The binding site on this target, a MaoC family dehydratase N-terminal domain-containing protein from a Candidatus Jordarchaeia archaeon, mixes hydrophobic side chains with polar and charged ones across helices and strands. A binder has to cover the oily surface without crowding it or stranding polar groups away from water. All structures and binding effects described here are computed, and none has been measured.

Target sequence: MSESKYAKYIGMKLEPVVFEVTGDRIRQYAKATNDPNPEFHVEEDSKLVTPLSFTSVYWISAIPNFLKKVMEEGIIKDLSRLLHGGQKYEFLKPVKPGDKLELHVEIKNIYVKNNMLFLEFNLPVKNQNKELVSNLTTTFIIRPGGF

Starting binder sequence: VIFLPLKDYKDLVKYSNFWYREVVDKFKKENPSPETKQIAIAVFVFFLSEQLLEALKKGKISPEEAKKFNDAINDRVKKLKELVS

Predicted starting complex, target first:
């Protein structure tokens, strides 16, 4: 029963990571991804629209601290064995230049199936007004030898 | 999963340059622990490798271009490791 040794981590929350949203970061991202939509390239921040895919930039910023924690706890031993299982995004409010995002991580489940470790976690994102702007639910899968 | 509409090798390089800059800026602004920096480098490699494999699978780049990109990633990793200490 591999799940019993992981039960203490279910519901574990990490300290939030802060991500500062700037118009320059949005424009650089839109340029780097060759997005043709002119709303993503406007120089005036008040008129700049943030592409939804920009969520990759801010949610990834929380991943190193999360991985450090799960390695310190002995859940993951070797990141070279890491696979990305799946993702579900919920976009609730726009992200805008000037926002200071708080990236929260909570472990939802850990289990072993077919000799693979499944690490499911939730990543709610709140703005400076404590409003939920997006939520990511995702699974990391670790191959044999990495846990 | 959000996959980017990367057209060719040039687009993949532009995307990698963006992520390299983001990692460098985070190291300088936040100065996280050496251990956290090493993990961030692993994350950088992991996510760029996903984009590389997708581009290769979809025929957007050649196997020769994939090797060239992988060598460029390794060069970037070397530079990032110089910032760890």
């Amino acid at each position: 029963m591999s799940e019993s040794k992981y039960a203490k981590y279910i519901g574990m929350k990490l300290e939030p990571v802060v991500f500062e949203v700037t118009g320059d970061r949005i424009r650089q991202y839109a340029k780097a991804t060759n997005d043709p939509n002119p709303e993503f390239h406007v120089e005036e921040d008040s008129k700049l629209v943030t592409p939804l895919s920009f969520t990759s930039v801010y949610w990834i910023s929380a991943i190193p601290n999360f991985l450090k924690k799960v390695m310190e706890e002995g859940i993951i031993k070797d990141l070279s064995r890491l696979l990305h299982g799946g993702q579900k995004y919920e976009f609730l409010k726009p992200v805008k230049p000037g926002d200071k995002l708080e990236l929260h991580v909570e472990i939802k489940n850990i289990y072993v199936k077919n000799n693979m470790l499944f690490l499911e976690f939730n990543l709610p994102v709140k703005n400076q007004n404590k409003e939920l702007v997006s939520n990511l639910t995702t699974t990391f899968i670790i191959r044999p030898g990495g846990f | 999963v959000i996959f980017l509409p990367l057209k060719d090798y040039k687009d993949l390089v532009k995307y990698s340059n963006f992520w390299y800059r983001e990692v460098v800026d985070k190291f300088k602004k936040e100065n996280p622990s050496p251990e956290t920096k090493q993990i961030a480098i692993a994350v950088f490699v992991f996510f760029l490798s996903e984009q590389l494999l997708e581009a290769l699978k979809k025929g957007k780049i050649s196997p020769e271009e994939a090797k060239k990109f992988n060598d460029a990633i390794n060069d970037r990793v070397k530079k990032l490791k110089e910032l760890v200490s």

The binder is an 85-residue miniprotein that meets the target mainly through two helices. Each trial makes one mutation in the best binder so far, called the parent, and is compared with it.

Q: What does E35D do in the binder's second helix, where E35 has no steady contact with the target?

A: Predicted binding is weaker, so the parent stays. D35 finds no steady partner either, leaving the contacts unable to explain the drop. Aspartate's lower helix propensity may contribute.

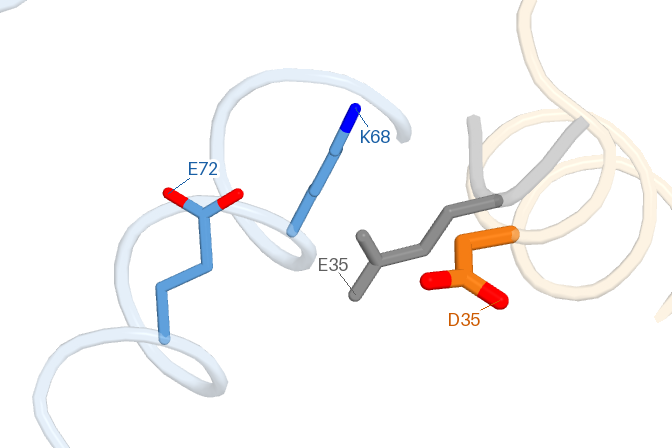
E35D near target K68 and E72, with the old side chain gray, the new one orange and target residues blue. Dashes in these pictures mark polar contacts in a single prediction; the description keeps to bonds found in a majority of the models.

Q: Binder E30, in the first helix, also lacks a lasting target contact. What follows from the charge reversal E30K?

A: Predicted affinity falls sharply, and the mutation is dropped. K30 makes no lasting contact either, so the cause is unclear. Longer-range electrostatics or an effect on the binder's own fold is possible.

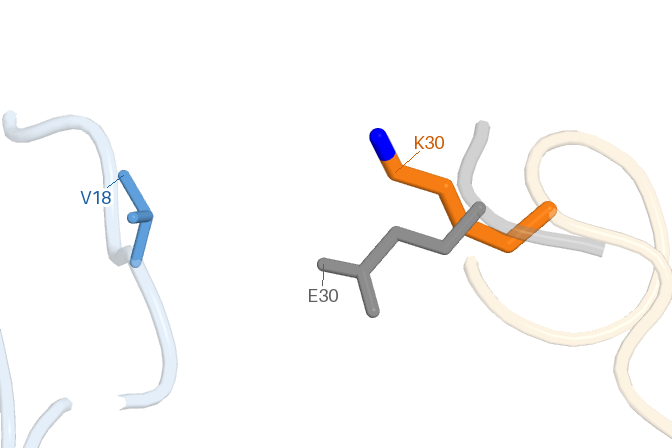
E30K near target V18.

Q: In the second helix, binder A40 rests against target P64. How does A40L fare?

A: It is predicted to bind much worse and is discarded. L40 still meets P64, but binder K26 and S33 lose their hydrogen bonds to target S61 and K68, and binder V43 shifts from target I63 to I60. The larger side chain probably pushes the helices out of position.

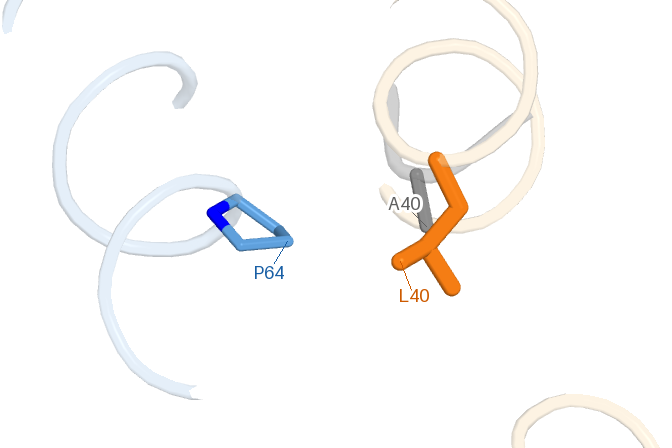
A40L beside target P64.

Q: Binder K26, in the first helix, hydrogen-bonds to the backbone of target S61. What is the effect of K26Y?

A: Computed binding goes down, and lysine stays. Y26 lies against S61 without the hydrogen bond. Binder V23 and T36 gain contacts with target I60 and P64, while binder F47 loses I60. The added packing apparently cannot replace the polar link.

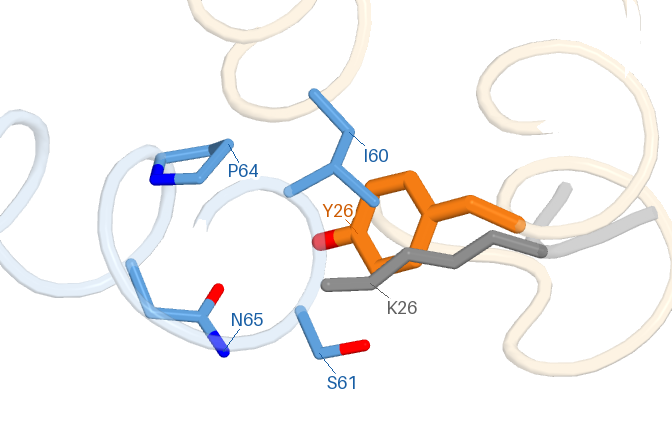
K26Y with target I60, S61, P64 and N65.

Q: Earlier in that helix, binder K14 hydrogen-bonds to target N34. What happens with K14S?

A: The mutation is predicted to boost binding and joins the parent. S14 sits against target A32 and hydrogen-bonds to its backbone, while binder V43 gains contact with target P64. A short hydroxyl side chain may hold this edge more snugly than a long, mobile lysine.

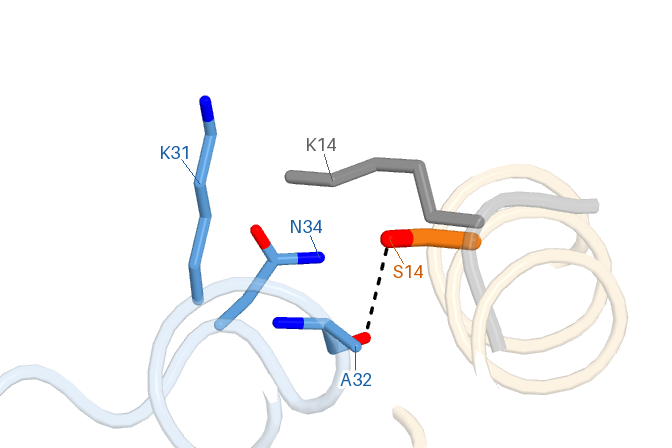
K14S with target K31, A32 and N34.

Q: Binder E22, in the first helix, forms a salt bridge with target R25. Where does E22Y lead?

A: Predicted binding is far weaker, so glutamate remains. Y22 leans on target F19, but the salt bridge is gone. An aromatic contact seems a poor exchange for pairing with the arginine's positive charge.

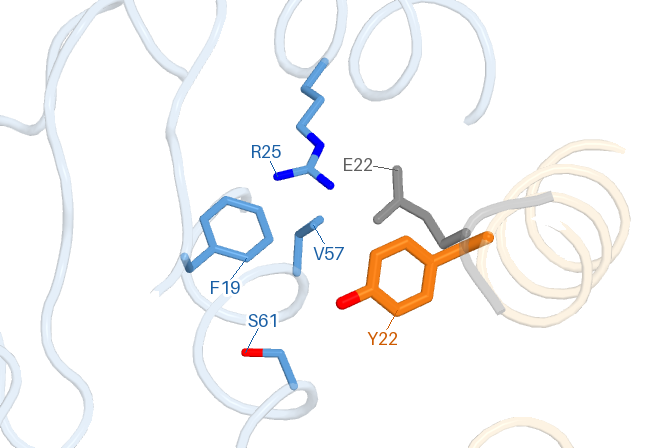
E22Y with target F19, R25, V57 and S61.

Q: Binder V43 lies against target I63 and P64 from the second helix. What comes of V43N?

A: Computed binding drops steeply, and the parent is unchanged. The complex cannot be modelled with confidence, so the new contacts are unknown. Burying a polar amide against these nonpolar side chains would plausibly be costly.

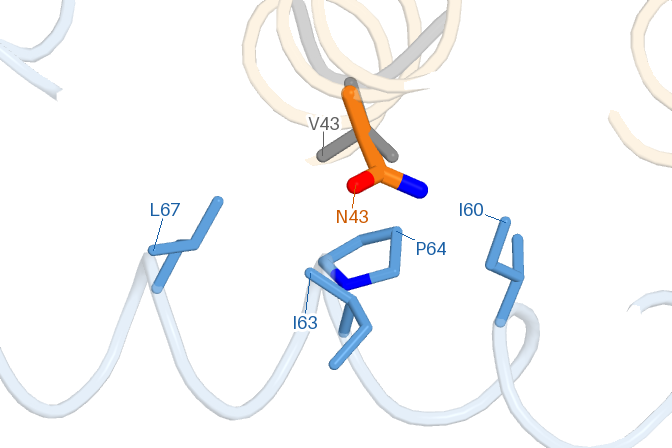
V43N with target I60, I63, P64 and L67.

Q: S85, at the binder's C-terminus, has no regular contact with the target. What does S85N do?

A: Predicted affinity is essentially unchanged, and serine is retained. N85 also stays clear of the target, as expected for a polar swap away from the interface.

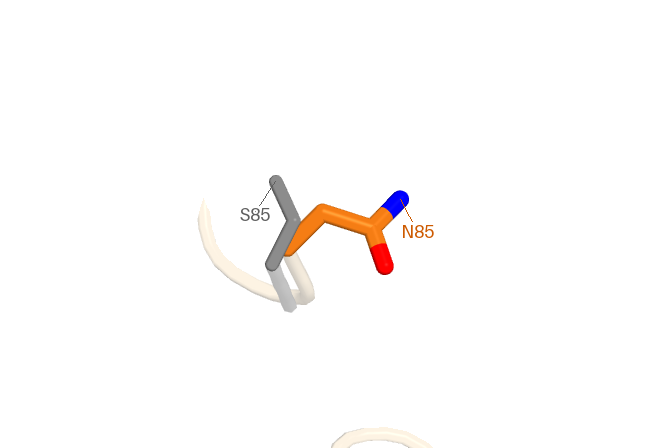
S85N, with no target residue close enough to be drawn.

Q: From the first helix, binder W19 covers target S56, V57 and I60. How does W19M compare?

A: It is predicted to bind better and becomes the parent. M19 only grazes I60, while binder L6 gains contact with target T33. Direct packing does not explain the gain, but a slim, flexible side chain may let the surrounding residues settle more comfortably.

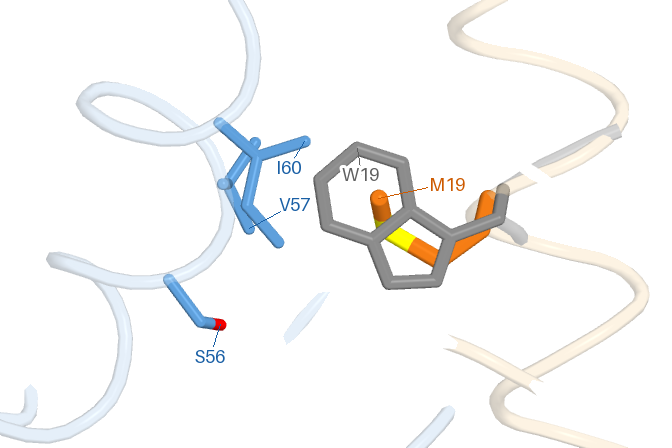
W19M with target S56, V57 and I60.

Q: What happens when E22D shortens the binder side chain that pairs with target R25?

A: Predicted affinity falls, and the mutation is set aside. D22 still forms the salt bridge, so charge alone is not enough. Glutamate's extra methylene probably gives better reach, and it also suits a helix better.

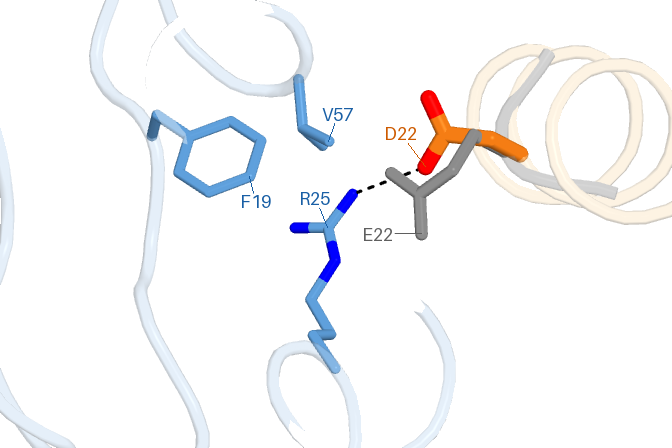
E22D with target F19, R25 and V57.

Q: Binder A42, in the second helix, just brushes target L79. What is the result of A42F?

A: Computed binding goes up, and F42 is carried forward. Its ring contacts target L67, L79 and L82, likely covering a hydrophobic patch that alanine is too small to fill.

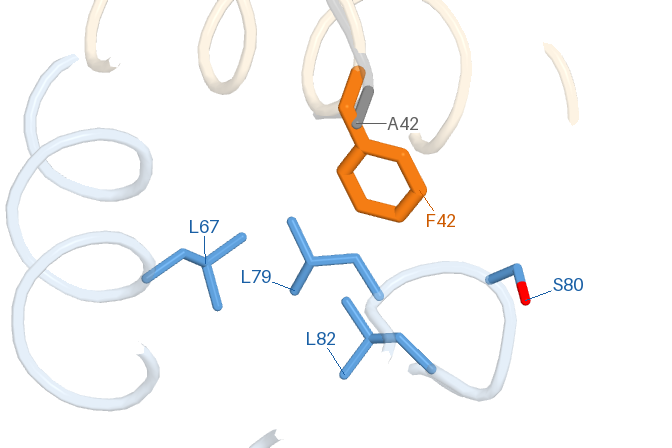
A42F with target L67, L79, S80 and L82.

Q: One turn further on, binder F46 packs against target L82, L83 and H84. What does F46I bring?

A: The mutation is predicted to diminish binding and is not kept. I46 holds no steady target contact. Binder I2 moves from target W59 and I60 to Y89, and binder T36 loses its hydrogen bond to target K68. Isoleucine is hydrophobic, but seems to lack the ring's reach and flat face.

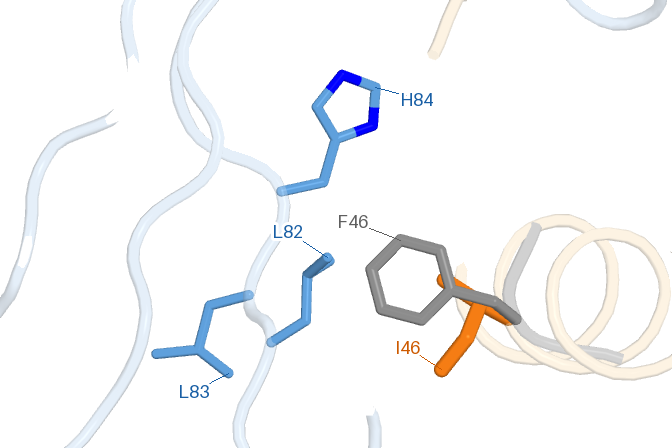
F46I with target L82, L83 and H84.

Q: Binder K26 still hydrogen-bonds to the backbone of target S61. How does K26Y behave in the current parent?

A: Predicted binding is again weaker, and K26 stays. Y26 packs against target I60 and S61 but forms no hydrogen bond. Packing shifts elsewhere, and two more polar links disappear: binder K29 to target E20, and binder T36 to target K68. Both trials suggest that lysine's slender hydrogen-bond donor fits better than a ring.

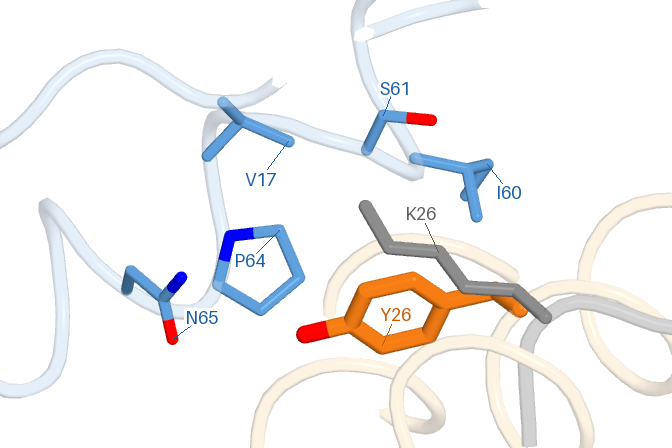
K26Y with target V17, I60, S61, P64 and N65.

Q: In the binder's N-terminal loop, K7 hydrogen-bonds to the backbone of target N34. What about K7R?

A: Computed binding holds about level, so the parent stands. R7 makes the same hydrogen bond, suggesting that either long, basic side chain serves.

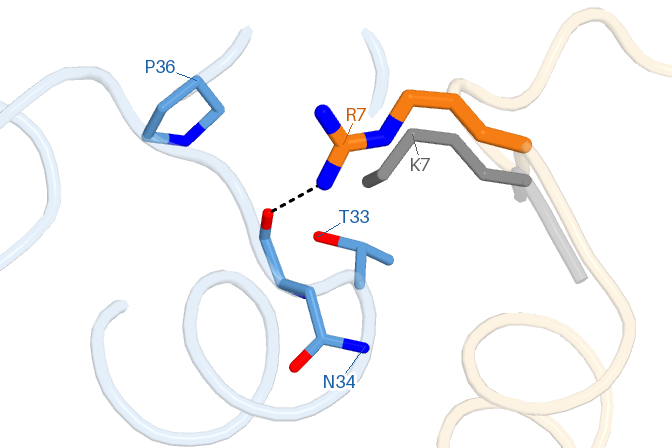
K7R with target T33, N34 and P36.

Q: Binder V1 uses its backbone to hydrogen-bond to target Q87. What is the effect of V1G?

A: The variant is predicted to bind about as well, and valine is left in place. G1 only skims target H84 and Q87. Neither the side chain nor that hydrogen bond appears to contribute much at this chain end.

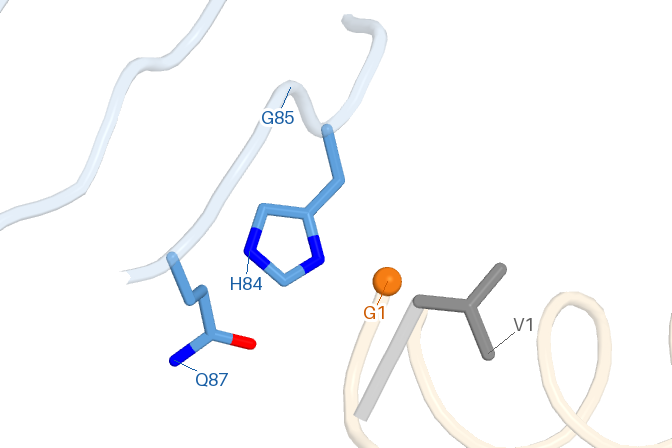
V1G with target H84, G85 and Q87.

Q: In the current parent, binder M19 lightly touches target V57. How does M19L turn out?

A: Predicted affinity falls, so methionine stays. L19 packs against target I60, but binder I2 and F47 lose contact with target I60 and W59, respectively, amid other shifts. Branched leucine, like bulky tryptophan, may fit this space less easily than unbranched methionine.

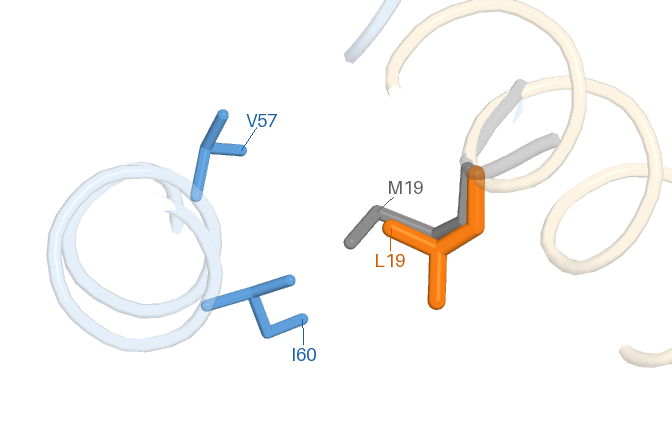
M19L with target V57 and I60.

The best design overall carries K14S+W19M+A42F. Its interface is modelled with confidence, and it is predicted to bind far better than the starting binder.

Final binder sequence: VIFLPLKDYKDLVSYSNFMYREVVDKFKKENPSPETKQIAIFVFVFFLSEQLLEALKKGKISPEEAKKFNDAINDRVKKLKELVS

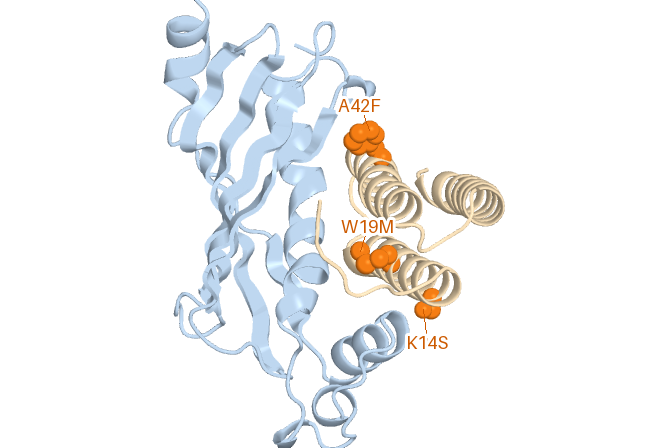
The final complex, with the target pale blue, the binder pale orange and side chains that differ from the start as orange spheres.

For this target, the predictions favor a hydrophobic second helix with side chains sized to each spot. Binder F42 covers target L67, L79 and L82, binder F46 covers target L82, L83 and H84, nonpolar V43 meets target I63 and P64, and small A40 leaves room for P64. Binder F18, I39 and F47 also pack extensively, though no trial tests them.

On the first helix, the predictions favor a small hydrogen-bond donor at 14 for the backbone of target A32, flexible methionine at 19, glutamate at 22 for target R25, and lysine at 26 for the backbone of target S61. Binder positions 1, 7 and 85 tolerate the substitutions tried.

The changes to avoid, by these predictions, are bulk at binder position 40, a polar side chain at 43, loss of the ring at 46, tryptophan or leucine at 19, aspartate at 22, and tyrosine in place of the polar links at 22 or 26. Binder E30 and E35 are also worth keeping, although contacts do not explain why.